The surface this binder covers on the probable L-asparaginase (ansA) of Deinococcus radiodurans is made of loops, one of them rich in proline, and the helices beside them. It mixes nonpolar side chains with charged ones.

The target sequence is: MPASLPRLALIHTGGTIASRPSPDGRGLTPQTPPALPGLEGVQVSEHQPFNLPSPHVTPAHMQQLAHLIEQLAGGHDAVVVTHGTDTLEETAFFLHLCLPAGLPVVLTGSMRHAEEVSWDGPGNLLDAAQVALCPQTAGRGPLVVFGGDIFDARTVTKVHTSAVDAFGGYPGPIGRIDRTAAGPQVHYFARPEPRPTFRPVTLERRVEILYAYAGWQGEGYAGALERADGLVIAALGTGNLPPELLPLIAATDKPVVLATRTHAGPILPVYGYAGGGATLVEAGAIPASFLNAHKARLLLLVLLNLGASREDIRRVFTQGVF

The starting design, an 80-residue minibinder, is: SKVTITFKVDSPEEARKILWEILFLADRYNAEVEYQIRNGKVVFWIRVNDPEEAERIAEEIKKLAEELGLEVTVEVREKE

Structure prediction before any mutation:
Amino acid sequence: MPASLPRLALIHTGGTIASRPSPDGRGLTPQTPPALPGLEGVQVSEHQPFNLPSPHVTPAHMQQLAHLIEQLAGGHDAVVVTHGTDTLEETAFFLHLCLPAGLPVVLTGSMRHAEEVSWDGPGNLLDAAQVALCPQTAGRGPLVVFGGDIFDARTVTKVHTSAVDAFGGYPGPIGRIDRTAAGPQVHYFARPEPRPTFRPVTLERRVEILYAYAGWQGEGYAGALERADGLVIAALGTGNLPPELLPLIAATDKPVVLATRTHAGPILPVYGYAGGGATLVEAGAIPASFLNAHKARLLLLVLLNLGASREDIRRVFTQGVF
Amino acid sequence: SKVTITFKVDSPEEARKILWEILFLADRYNAEVEYQIRNGKVVFWIRVNDPEEAERIAEEIKKLAEELGLEVTVEVREKE
């Protein structure tokens, strides 16, 4: 039985890796997905559930992708997903929440298109495939591979608009793939951790994000709260808001999750002034731990669609059960 | 080699009564948790490395189900 070839599913979803300049000069348009560079001894199947620029990808598309991956799991040893880079980290995190950890799933994309000199598509795609097939990758859940770095779906984020080395996050990569004379070598800096798999049937609940800034007095809060089943606020620093938000947060039983607009670091509700994070949490706000606002939104969305109470939501976020 | 605790709940509505306590219980044991809806029922799988922990988890699930008025069948198996 060890004689059977590894089976890799390659799932294309769009993005710059699958784009080229239009003939009329209007910018990049979707094109034929890139071919996987030669991988000897691997059976590859190709799939395209949708072909979208990543700003057009929604949680419904992410769920569709999760269902396809589950359908493919019985017949494959690993999955690679190509994806546009603007929302790649959100799709990766959604898959992290909603797929079991056993089947390797690696997402990647490119910052350059096929007609650019030194385009990064083929390298990222080959790296993703080789990481996905590496035995040490099993059990780690969905990963992002970009520029030779291997990232955890919970922490990875796009940190530059245009650099080829656009992905980072705190605390950084969890591994690398490097090429040597003996072939590719994959190194991990951490062991895989168990975590739950969430199985929402629908994604009908609504979560909106508000962004705090100097002088914000809560503009837009009431309307967002009315439309949504829960809110995420990208708060200041360790989770602080202007004082006008404190009574507003105290007045609702809908979940309000505090993420930070700061580049990195967890919510630390330690400030006791009006609108300080300690006062907001006392009033019922939920600290997002280390998740940025758009990942906190996805977690809250999944939990609301599973019927979680506000207390259940608070326990998941604060105990890191994800 | 993992040990799997498997149990079923008669409907998604009943599963919601116990879901969050199962997730938090599994977190205390650093256990993997999965569930799926199958034929109108909800099936849970909880996976741990230590058979003694699996037995403790199974007993806690039985207690939780009793407290919530749910009838469940709990199986404990070595990983296939």

All structures here are computed, and every verdict on binding comes from assessing those modelled interfaces rather than from measurement. Each mutant is made from the current lead, meaning the best design so far, and is compared with it.

## Mutant 1: Y35W

Binder Tyr35 lies on the second strand. The starting design has no reliable placement on the target, so the tyrosine's contacts are unknown. Would you expect Y35W to help this binder engage the target?

Prediction: No, engagement seems unaffected, and the starting design remains the current lead.

Trp35 rests against target Thr197, Phe198 and Leu306, and its backbone hydrogen-bonds to target Arg199. These plausible contacts do not explain why the larger ring brings no gain.

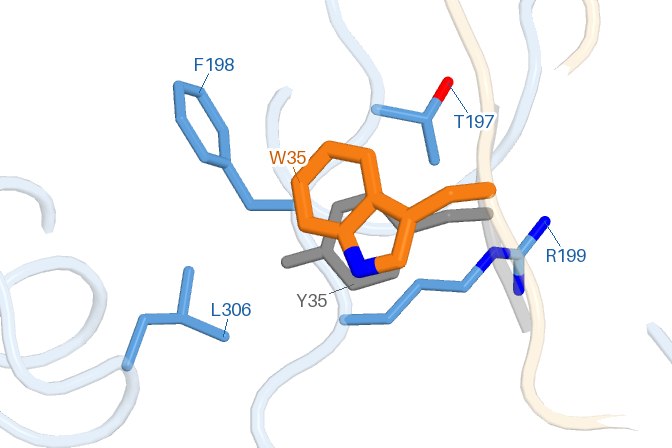
Y35W near target Thr197, Phe198, Arg199 and Leu306, with the old side chain in gray, the new one in orange and target residues in blue. The close-ups each come from a single predicted structure, whose polar contacts are dashed; the text counts only contacts that most of the models share.

## Mutant 2: E34S

The neighbouring binder residue, Glu34, also has no known partners. Serine would shorten it and remove its charge. What does E34S do to affinity for the target?

Prediction: It lowers the computed affinity, and the substitution is dropped.

The contacts of Ser34 are unknown. Losing the negative charge may matter, but no contact is available to support that idea.

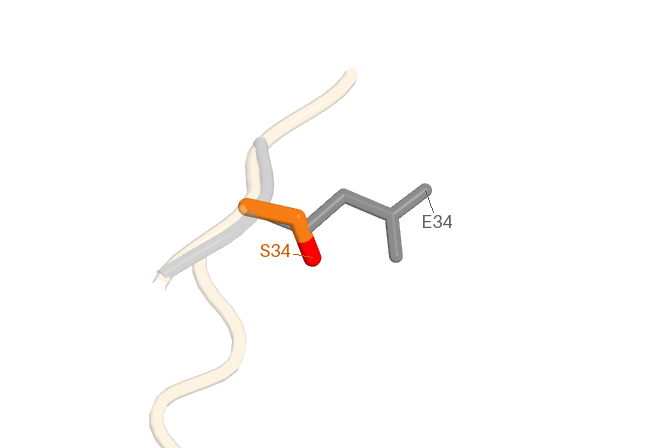
E34S, with the old binder laid onto the new pose and no target residue close enough to draw.

## Mutant 3: E34N

Asparagine replaces the same unplaced Glu34 with a neutral amide, one carbon shorter. Does E34N favour binding or disfavour it?

Prediction: Neither, it seems. Modelled binding is about the same, so the current lead stays.

Asn34 hydrogen-bonds to target Arg199. A side chain of this length can reach the arginine, but a neutral contact appears insufficient to improve the design.

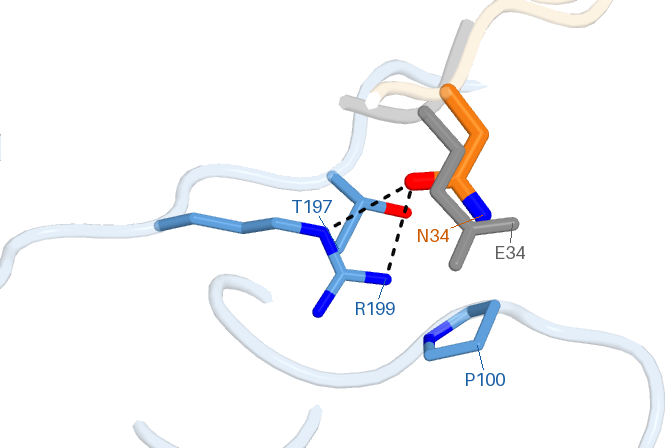
E34N with target Pro100, Thr197 and Arg199.

## Mutant 4: E34D

Aspartate keeps the charge of binder Glu34, whose contacts are undefined, on a side chain the length of asparagine. Is the E34D variant worth pursuing for binding?

Prediction: Yes, it is expected to bind far better. It becomes the current lead.

Asp34 sits against target Thr197 and forms a salt bridge with target Arg199. Charge and length probably matter together: glutamate has the charge and asparagine the length, but only aspartate has both. A shorter acid also has less freedom to lose when it pairs with an arginine.

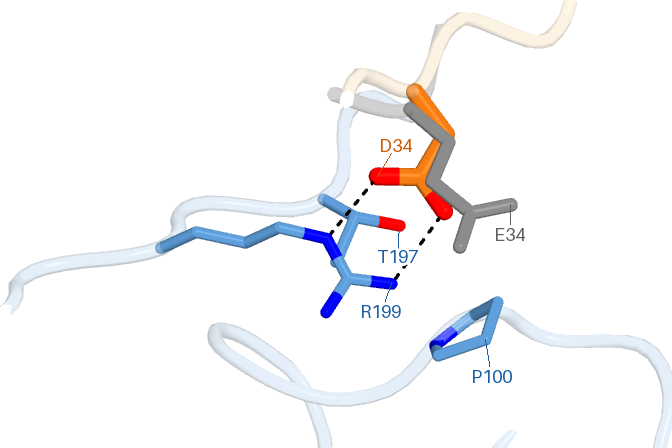
E34D with target Pro100, Thr197 and Arg199.

## Mutant 5: W20Y

In the current lead, Trp20 on the binder's first helix lies against target Phe198, Leu303, Leu306, Ala308 and Asp312. Would you expect W20Y, which installs a smaller aromatic ring, to help engagement?

Prediction: No, it should greatly hinder engagement. Trp20 stays.

The mutant can no longer be placed on the target with confidence. Tryptophan's broad double ring probably covers this mostly nonpolar patch in a way that tyrosine, with one ring and a polar tip, cannot.

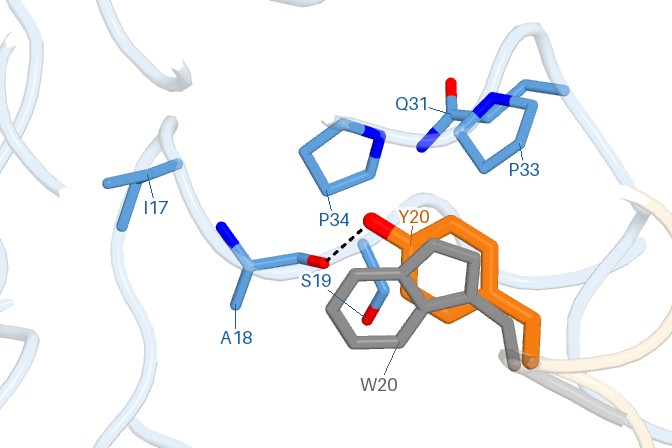
W20Y, with the old binder laid onto the new pose, near target Ile17, Ala18, Ser19, Gln31, Pro33 and Pro34.

## Mutant 6: Y35M

With Asp34 in place, binder Tyr35 leans on target Arg199. Its backbone hydrogen-bonds to that arginine, and it also makes a hydrogen bond to the arginine's backbone. What does Y35M do to affinity?

Prediction: It lowers the modelled affinity, and the current lead is unchanged.

Met35 keeps only the bond from its own backbone. Elsewhere, binder Trp20 gains a hydrogen bond to target Asp312, binder Glu21 a salt bridge to target Arg315, and binder Asp34 packing against Arg199. However, binder Trp20 and Leu23 both lose target Phe198, and binder Phe24 loses Asp312. The lost packing may outweigh the gains.

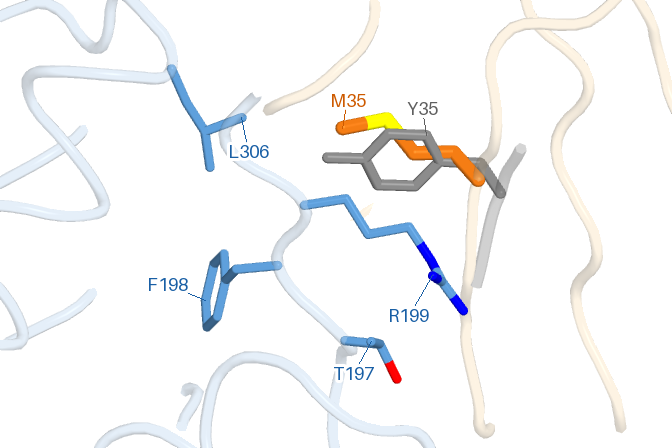
Y35M with target Thr197, Phe198, Arg199 and Leu306.

## Mutant 7: Y35Q

Glutamine is about the size of methionine but polar. It replaces the same Tyr35, which touches and hydrogen-bonds to target Arg199. Does Y35Q favour binding or disfavour it?

Prediction: It favours binding in the model. The current lead is now E34D+Y35Q.

Gln35 keeps the backbone bond to Arg199. As with methionine, binder Glu21 pairs with target Arg315 and binder Trp20 loses target Phe198, so those changes cannot explain the opposite outcomes. Glutamine may succeed partly because the packing of binder Leu23 and Phe24 survives, though its own contacts do not show why it beats tyrosine.

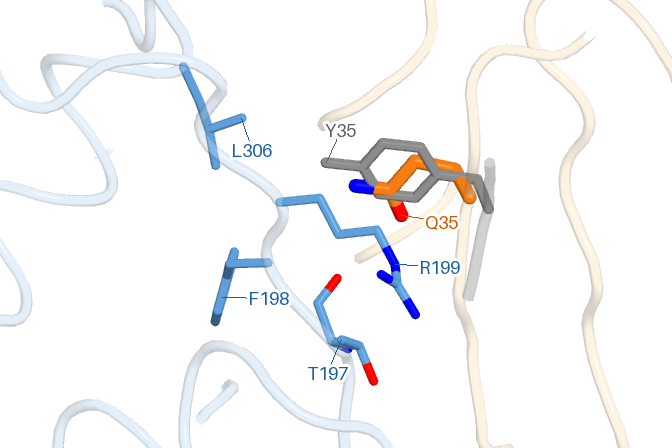
Y35Q with target Thr197, Phe198, Arg199 and Leu306.

## Mutant 8: D27Y

Binder Asp27, on the first helix, touches target Val321. Tyrosine would trade a small acid for a large ring. Is the D27Y variant worth pursuing?

Prediction: No, it is expected to bind worse and is set aside.

Tyr27 still touches Val321, and it also lies against target Gln319 and hydrogen-bonds to its backbone. The added contacts do not account for the decline, which might reflect the extra bulk or the missing charge.

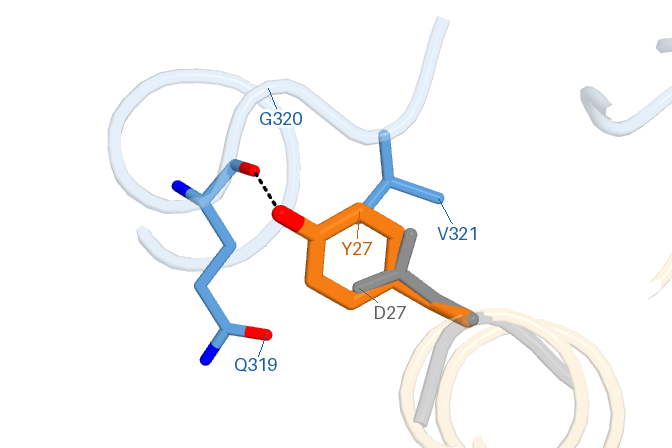
D27Y with target Gln319, Gly320 and Val321.

## Mutant 9: L23M

One helical turn earlier, binder Leu23 rests on target Phe198. Would you expect L23M, with its flexible, unbranched chain, to help the binder engage?

Prediction: No, modelled engagement seems unaffected, and the current lead stays.

Met23 touches target Pro196 in place of Phe198, while binder Trp20 regains Phe198. This looks like an even exchange of nonpolar contacts.

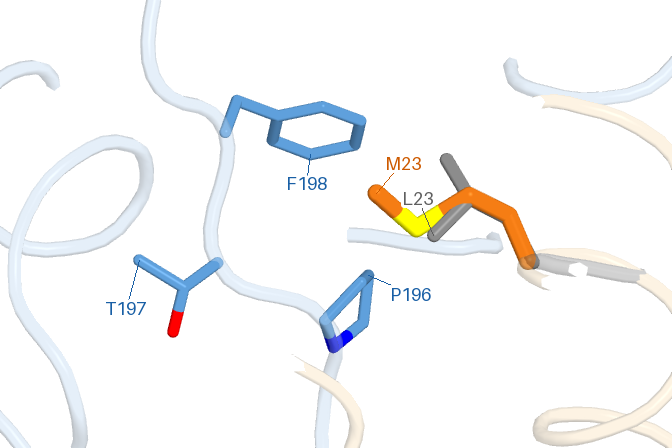
L23M with target Pro196, Thr197 and Phe198.

## Mutant 10: L23V

Valine is shorter than the Leu23 that meets target Phe198, and it branches closer to the backbone. What does L23V do to affinity?

Prediction: It leaves the computed affinity about unchanged and is not carried forward.

Val23 also swaps Phe198 for target Pro196. Binder Trp20 recovers Phe198, and binder Glu32 reaches target Pro194. Again, the gains may simply offset the contact given up.

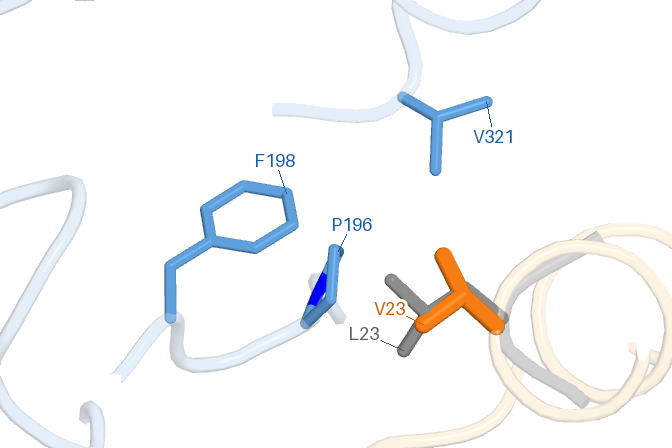
L23V with target Pro196, Phe198 and Val321.

## Mutant 11: D34Y

Binder Asp34 touches target Thr197 and pairs with target Arg199. Tyrosine offers an aromatic face and a hydroxyl instead. Does D34Y favour binding or disfavour it?

Prediction: It strongly disfavours modelled binding, so Asp34 stays.

No dependable pose remains. Losing the salt bridge and adding bulk are the likely causes, consistent with the short acid doing best of the residues tried here.

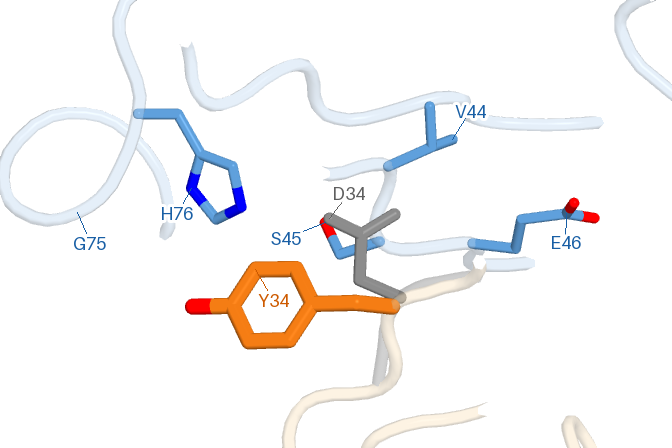
D34Y, with the old binder laid onto the new pose, near target Val44, Ser45, Glu46, Gly75 and His76.

## Mutant 12: L23I

Binder Leu23 contacts target Phe198. Isoleucine has the same atoms, with the branch moved next to the backbone. Is the L23I variant worth pursuing?

Prediction: Yes, it is predicted to bind better. The current lead becomes L23I+E34D+Y35Q.

Ile23 touches both Pro196 and Phe198 of the target. Binder Trp20 regains Phe198 and binder Glu32 meets target Pro194, but valine produced those changes without benefit. The likelier advantage is that isoleucine spans the proline and the phenylalanine, whereas leucine, methionine and valine each reach one or the other.

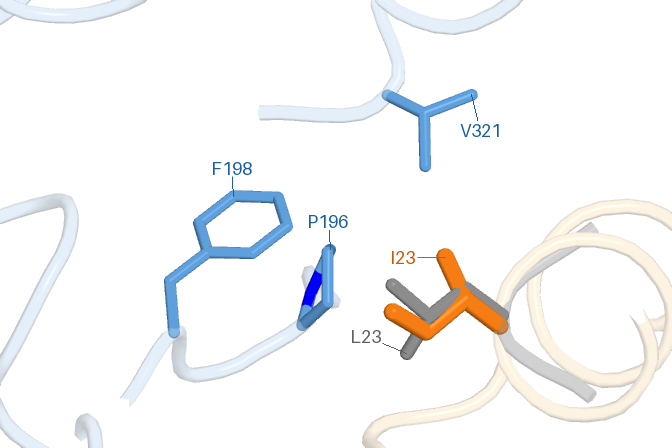
L23I with target Pro196, Phe198 and Val321.

## Mutant 13: D27M

Binder Asp27 still lies against the nonpolar target Val321. Would you expect D27M, which supplies a nonpolar partner, to help engagement?

Prediction: No, it should hinder engagement, and Asp27 is kept.

Met27 touches target Arg195, Pro196 and Val321. Binder Phe24 gains target Gln319, binder Asp34 packs against target Arg199, and binder Arg28 is no longer near the like charge of target Arg315. Against this, binder Ile23 loses target Phe198 and Phe24 loses target Asp312. A larger residue may shift the helix, and with tyrosine also faring worse, small size or negative charge seems useful here.

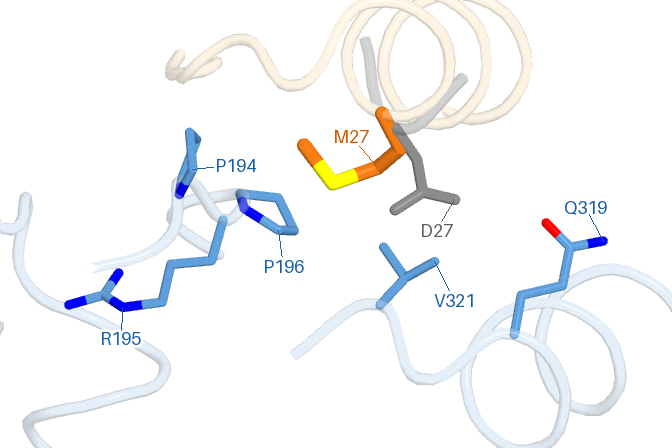
D27M with target Pro194, Arg195, Pro196, Gln319 and Val321.

## Mutant 14: F24Y

Binder Phe24, on the first helix, sits among target Asp312, Arg315, Val316 and Val321. Tyrosine adds a hydroxyl to its ring. What does F24Y do to affinity?

Prediction: It sharply lowers the expected affinity, and the current lead stays.

Tyr24 hydrogen-bonds to Asp312 and still touches Arg315, but loses the valines. Binder Ile23 loses target Phe198, and binder Glu32 trades target Pro194 for a hydrogen bond to the backbone of target Ala101. Binder Asp34 gains packing on target Arg199, and binder Arg28 parts from Arg315. Accommodating the hydroxyl probably displaces the binder, costing more in nonpolar packing than the new bonds repay.

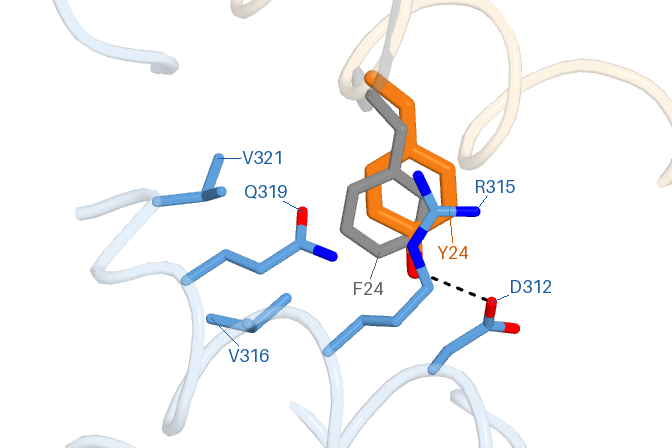
F24Y with target Asp312, Arg315, Val316, Gln319 and Val321.

## What this target wants

The best design overall is L23I+E34D+Y35Q, with a confidently modelled interface and far better predicted binding than the start.

Its sequence is: SKVTITFKVDSPEEARKILWEIIFLADRYNAEVDQQIRNGKVVFWIRVNDPEEAERIAEEIKKLAEELGLEVTVEVREKE

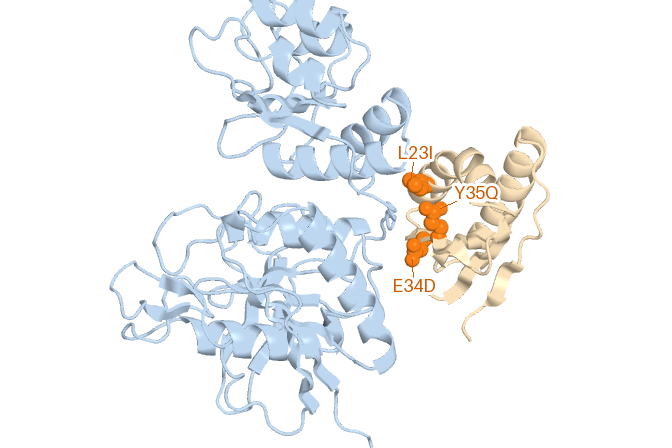
The whole final complex, with the target in pale blue, the binder in pale orange and the side chains of L23I+E34D+Y35Q as orange spheres.

The predictions favour a binder strand running along the target loop from Pro194 to Arg199, with backbone hydrogen bonds from binder Val33 to target Thr197 and from binder Gln35 to target Arg199. On that strand they favour a short acid at position 34, paired with Arg199, and glutamine over tyrosine or methionine at 35.

On the binder's helix, they favour tryptophan at 20 over the patch around target Leu303 and Leu306, isoleucine at 23 across target Pro196 and Phe198, phenylalanine at 24 against target Val316 and Val321, and the small aspartate at 27. They argue against tyrosine at binder positions 20, 24, 27 and 34, methionine at 27 and 35, serine at 34, and extra hydrogen bonds that come at the expense of nonpolar packing.